Engineer: A phenylalanine set among tyrosine-rich loops marks this site on a DUF4136 domain-containing protein from Cyanophyceae.

The target is: MQIIDFLVSVNGNAQLWGGDGQFLGVVSSNIYDVNSILNQYGFYGGQYGVFSISNPYGLYGGQWGVYSPYNPYCTYPPVIVYGNNPVIIVTRNPYAQTNGLPIIDPDLLLGVYTQLTQSPTNVNLVQAHLQTLTQASKSNAEAINRAMQISASMFR

The starting minibinder is: MLSDEEIENIIIKVLKEVFGFSDVTLLEVFPPNIFMFAAKDENGDDVMVHALAQESDDGKYLKLELGFQFFKNGRAVSVEQKYVEVKLN

Here is the predicted structure of the unmutated complex.
Amino acid sequence: MQIIDFLVSVNGNAQLWGGDGQFLGVVSSNIYDVNSILNQYGFYGGQYGVFSISNPYGLYGGQWGVYSPYNPYCTYPPVIVYGNNPVIIVTRNPYAQTNGLPIIDPDLLLGVYTQLTQSPTNVNLVQAHLQTLTQASKSNAEAINRAMQISASMFR
Amino acid sequence: MLSDEEIENIIIKVLKEVFGFSDVTLLEVFPPNIFMFAAKDENGDDVMVHALAQESDDGKYLKLELGFQFFKNGRAVSVEQKYVEVKLN
């Protein structure tokens, strides 16, 4: 199973957790759910949200947030949890300890669920759009390749 | 059913009296009932407050989910999450 196909399959059913153990929201295309990482006004998705990876000034967002997936020096990056198990690490730190888990770029994560708000049934359109977004990220192509290799070994 | 102004005043009272914040200023109200405030902590340092407000089903309480971001030098250095119920009469 490709990592993008997995992210689509768990829409609304997996959670983002910070490296400090803080709940960072549900990975969900439902922008009206206050717990969604895409709710632009909420705690978990807002530009000023206290637990939002989209808050560039918070603990969990921006290039300098201590637990931010955008911080290339973050030693305790957030993880996606499904079925009470960590399954994917979300980080731009190329040196993060993975423990065999795949790494994805935070813009890939947000891009999957953003695209699902627009085209919920078209996986190929989602992948094409995400490839465009990942061209803007310096590490996304390598992260996708690593995620696909590890995901094929872990999730079949 | 409480108006936005009534909810705002209740939240300001809680922030001042329960949490000891000062200079509490409403910045924005977002749907559904999210209120954003600027405030100062006891040391005069900046706090950003989010409050999600919901009336209880029986109308007897206002339920508040509060998120605090404590700032130093323009960046959040610590956070807190609090749940408060305020009796309505």

How do they meet?

Analyst: All structures and outcomes here are computed, with binding judged from predicted complexes rather than measured. That phenylalanine, target Phe43, lies against binder His50 and Glu65. The binder's strands also cover target Tyr41, Tyr48, Val50, Phe51 and Leu59.

Engineer: Is the H50E+A76R mutant a poorer binder than the start?

Analyst: Yes, it is predicted to be poorer. Binder His50 lay against target Phe43 and Tyr48, while binder Ala76 touched target Gly58 and shared a backbone hydrogen bond with Tyr57. The mutant cannot be placed reliably, and this pair alone doesn't separate the edits.

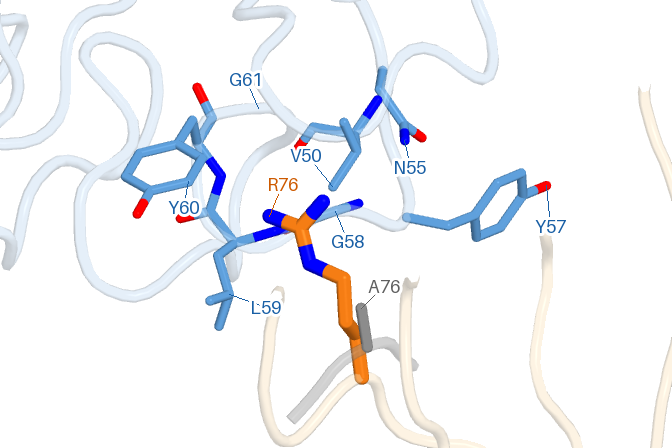
A76R near target Tyr57 and Gly58, with the old side chain gray, the new one orange and target residues blue. Only one of the repeated predictions is pictured each time, with dashes for its possible hydrogen bonds; some don't hold up in repeat predictions, and the text doesn't count them.

Engineer: What is the expected outcome of G67A?

Analyst: Binding is likely impaired. Binder Gly67, on strand 4, only grazed target Phe43 and Val50. An added methyl may not fit the interface as it stands, but the mutant's position is too uncertain to tell.

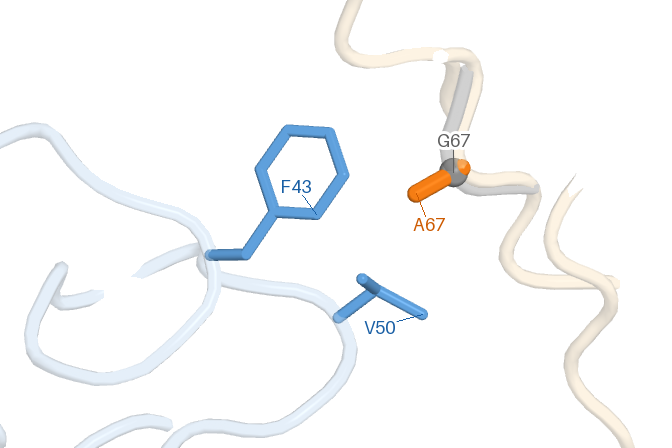
G67A beside target Phe43 and Val50.

Engineer: Is V79N an improvement?

Analyst: No, a predicted step backward. Binder Val79, on strand 5, nestled against target Val50, Phe51 and Leu59. No dependable arrangement emerges with asparagine, whose amide probably suits that greasy patch less than a compact, beta-branched side chain.

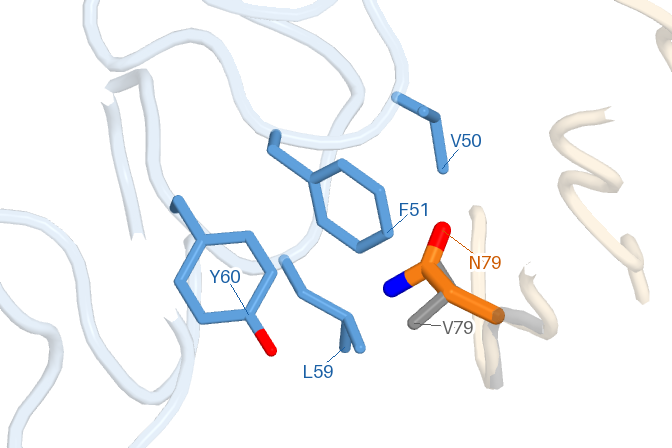
V79N among target Val50, Phe51 and Leu59.

Engineer: Does S78T make a poorer binder?

Analyst: No, the prediction is about equivalent, so the start remains the running best. Binder Ser78 just brushed target Leu59, and threonine makes no lasting contact, so little seems at stake.

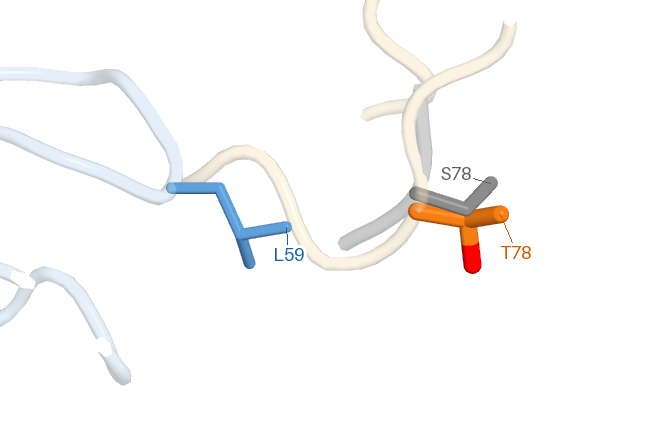
S78T near target Leu59.

Engineer: What should I expect from E65G?

Analyst: Weaker predicted binding. Binder Glu65 rested on target Phe43, and the mutant has no clear placement. Glycine removes that side chain and may also loosen strand 4.

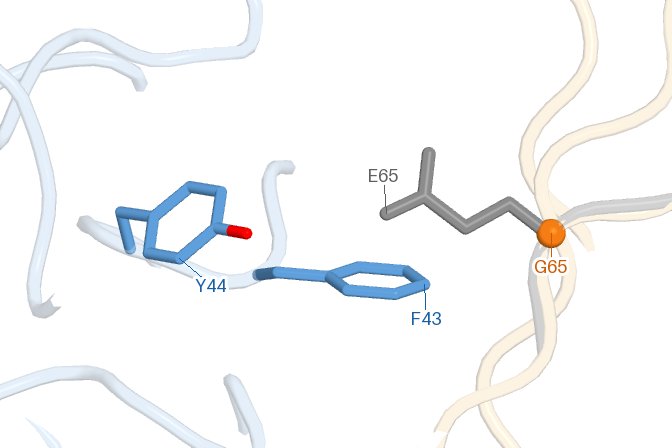
E65G beside target Phe43 and Tyr44.

Engineer: Does H50E alone improve on the running best?

Analyst: Yes, it is a large predicted improvement and is carried forward. On strand 3, binder Glu50 keeps histidine's contact with target Phe43, trades Tyr48 for Gly49, and hydrogen-bonds to the backbone of target Val50. A carboxylate is a good acceptor for a loop's exposed backbone NH, which plausibly explains the gain. Binder Pro32 also meets target Val34. This suggests A76R spoiled the earlier pair.

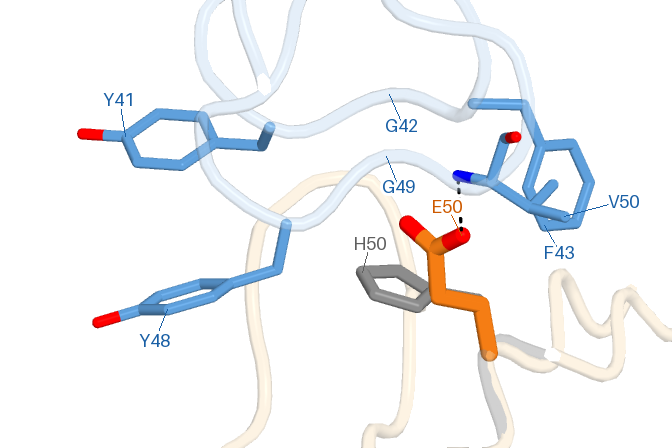
H50E with target Phe43, Tyr48, Gly49 and Val50.

Engineer: Is G67A+V79T poorer than the new running best?

Analyst: No, it is modelled as a better binder, and both edits stay. Binder Ala67 presses against target Phe43, Val50 and Phe51, where glycine hardly reached. Binder Thr79 keeps valine's branched shape, covers target Val50, Phe51 and Leu59, and adds a hydrogen bond to Tyr60. Binder Gln81 gains one to target Gln22, although binder Gln69 and Arg75 lose theirs. Since G67A hurt earlier, its effect may depend on its neighbours, and neither edit can take sole credit.

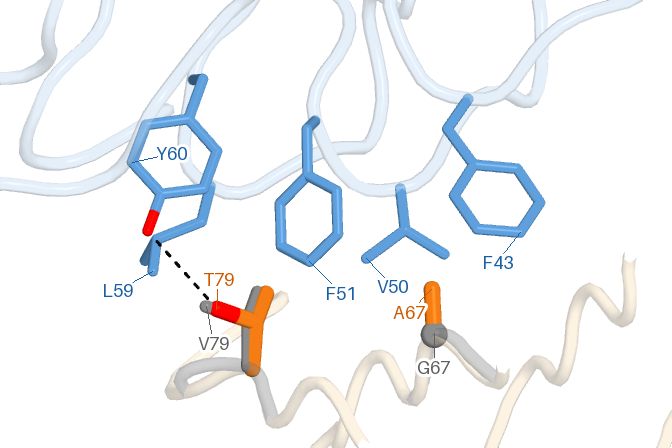
G67A+V79T with target Phe43, Val50, Phe51 and Tyr60.

Engineer: Give me the expected result for M48W+G74W.

Analyst: Binding is likely much impaired. Binder Met48 skimmed target Val50, whereas tryptophan leans on target Tyr48 and Tyr57. Binder position 74, in a loop, has no consistent contact either way. Hydrogen bonds to target Tyr60 and Gln22 vanish while others return, so the added bulk may shift the binder, though either edit could be responsible.

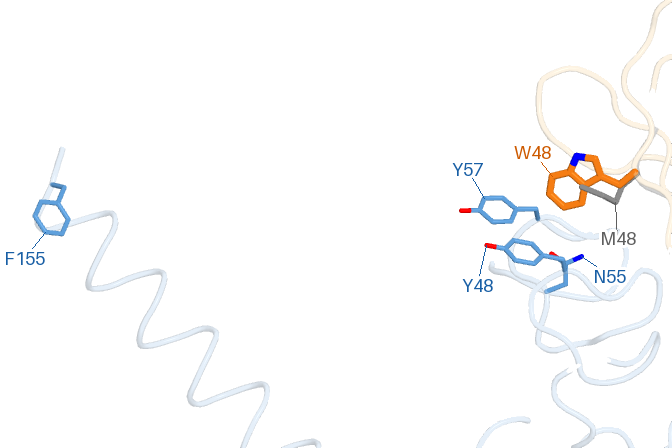
M48W near target Tyr48 and Tyr57.

Engineer: Would P32Y be an improvement?

Analyst: Yes, a predicted improvement, and it is kept. Proline in this binder loop touched only target Val34. Tyrosine also reaches the target's Tyr32 and Tyr41, and binder Leu52 now meets target Val34. The broad ring probably suits this aromatic patch.

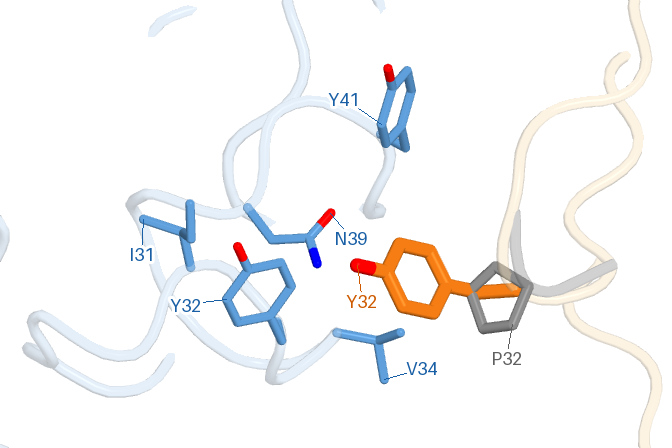
P32Y among target Tyr32, Val34 and Tyr41.

Engineer: Is Y32P+E50H a poorer binder?

Analyst: Yes, far poorer in the prediction. It removes the binder's loop ring and the carboxylate that bonded to target Val50, and no trustworthy pose remains. The previous running best was well placed with binder Pro32, which points to E50H for that loss.

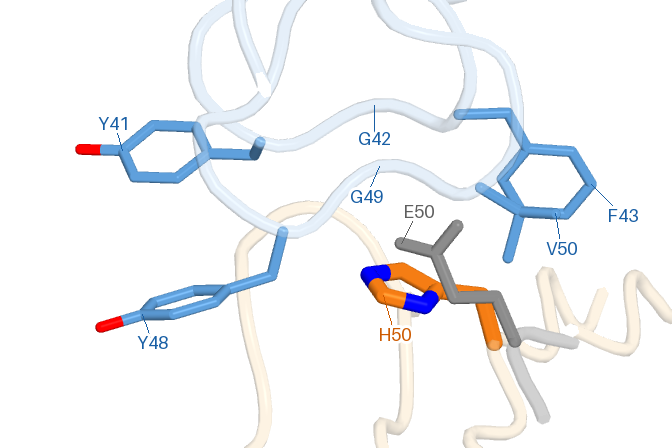
E50H with target Phe43, Gly49 and Val50.

Engineer: How is A51L expected to fare?

Analyst: Binding is likely to fall sharply. Both alanine and leucine merely graze target Phe43, but binder Glu50 loses packing against target Gly49 and Val50, and binder Ala67 leaves target Phe51. Strand side chains alternate faces, so leucine may crowd the binder's interior and displace its neighbours.

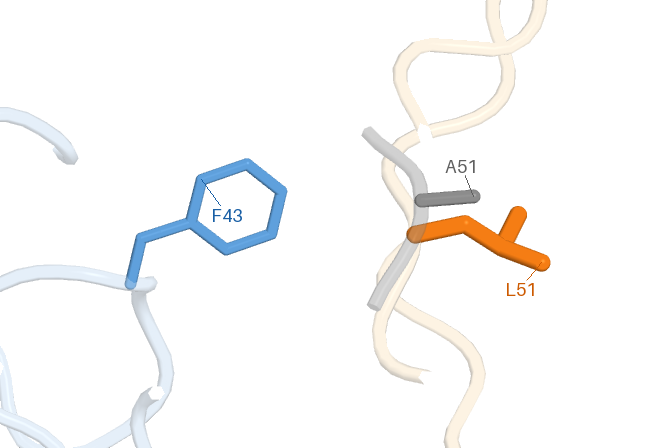
A51L near target Phe43.

Engineer: Is Y32W an advance on the running best?

Analyst: No, a computed step backward. Tryptophan meets target Tyr32, Val34 and Tyr41 just as tyrosine did, and binder Ile34 gains contact with target Tyr41. The contacts don't explain the decline.

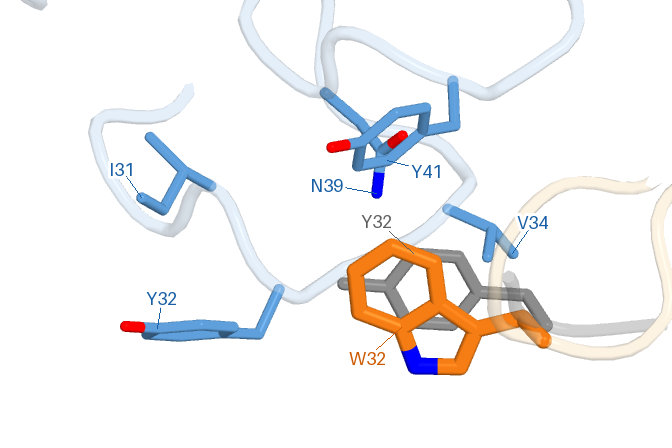
Y32W among target Tyr32, Val34 and Tyr41.

Engineer: Does E65R+L66I bind more poorly?

Analyst: Yes, it is predicted to be much poorer. Binder Arg65 keeps glutamate's contact with target Phe43 and hydrogen-bonds to target Tyr44, while binder Gln81 loses its bonds to target Tyr44 and Gln22. Arginine may compete with that glutamine. Binder position 66 has no persistent target contact before or after, but an effect on the fold remains possible.

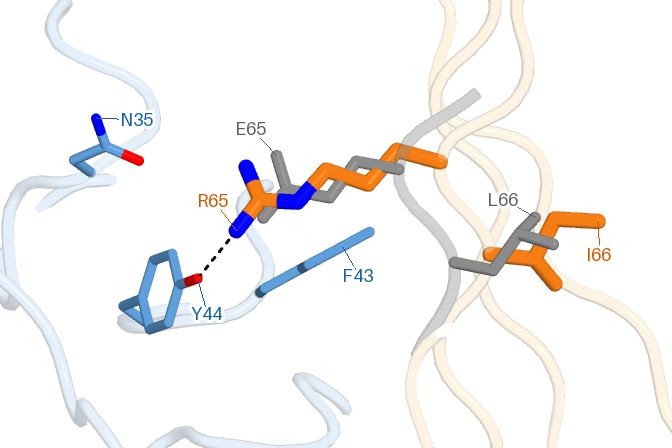
E65R+L66I near target Phe43 and Tyr44.

Engineer: What is the outlook for Q81E?

Analyst: A large expected loss of binding. Glutamate still rests on target Phe51 but lacks glutamine's hydrogen bonds to target Gln22 and Tyr44, and binder Thr79 loses its bond to target Tyr60. An amide both donates and accepts, whereas a carboxylate only accepts, so this spot probably needs a donor or dislikes the charge.

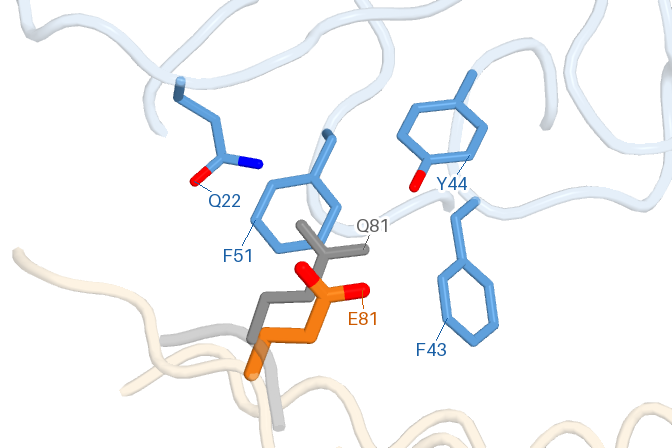
Q81E with target Gln22, Tyr44 and Phe51.

Engineer: Is M36A an improvement?

Analyst: No, a long step backward in the prediction. Alanine on strand 2 still touches target Tyr48, as methionine did, but presumably covers much less of the ring. Binder Gln81 loses its bond to target Gln22, and new contacts from binder Phe30 and Ile34 don't compensate.

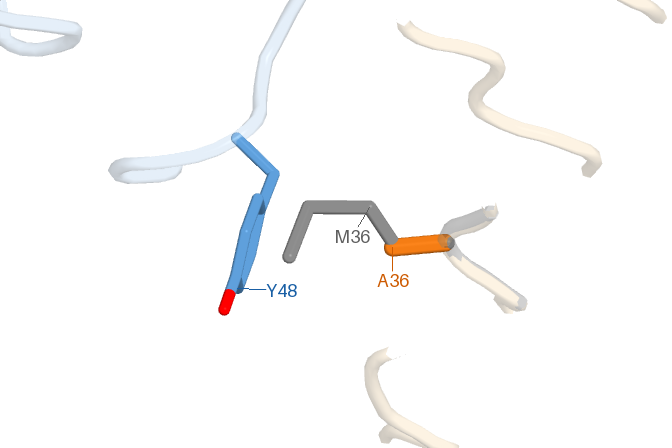
M36A beside target Tyr48.

Engineer: Is Q69F a poorer binder?

Analyst: Yes, it is modelled as far poorer. Binder Gln69 lay against target Val50, and the mutant settles into no convincing position. A rigid ring may be too bulky here, though there are no new contacts to confirm that.

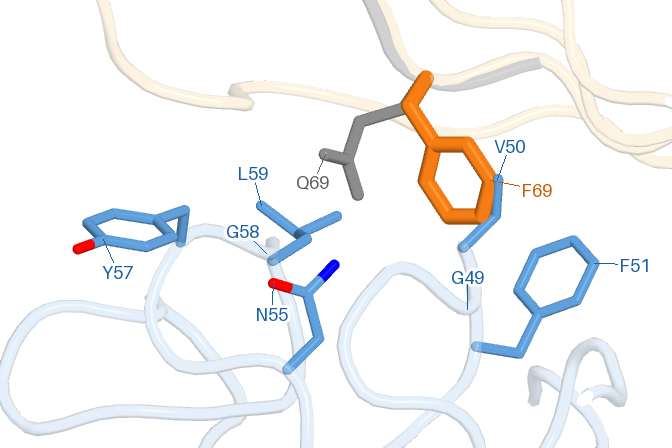
Q69F near target Val50, Asn55 and Tyr57.

Engineer: Which design is best overall?

Analyst: The one carrying P32Y+H50E+G67A+V79T, predicted to bind far better than the start, with a confidently modelled interface.

Its sequence is: MLSDEEIENIIIKVLKEVFGFSDVTLLEVFPYNIFMFAAKDENGDDVMVEALAQESDDGKYLKLELAFQFFKNGRAVSTEQKYVEVKLN

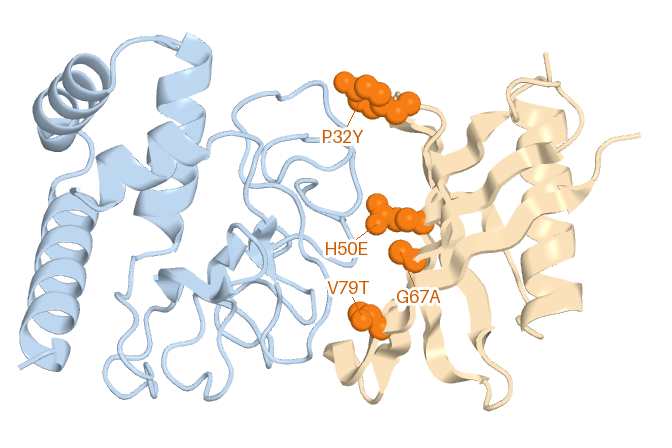
The whole final complex, with the target pale blue, the binder pale orange and side chains that differ from the start as orange spheres.

Engineer: What does this target want from a binder?

Analyst: The predictions favor close packing over target Phe43, Val50 and Phe51, with well-placed hydrogen bonds around it. On the binder, that means Glu50 to meet the target's loop backbone, Ala67 together with Thr79 over the hydrophobic patch, and a neutral amide at Gln81 for target Gln22 and Tyr44. They also favor binder Tyr32 against the aromatic patch, the long Met36 against target Tyr48, and keeping binder Glu65 beside target Phe43.

They disfavor extra bulk at binder positions 51 and 69, tryptophan at 32, asparagine at 79, glutamate at 81, trimming 36 or 65, and probably arginine at 76. M48W+G74W and E65R+L66I are disfavored as pairs, despite the new contacts they make.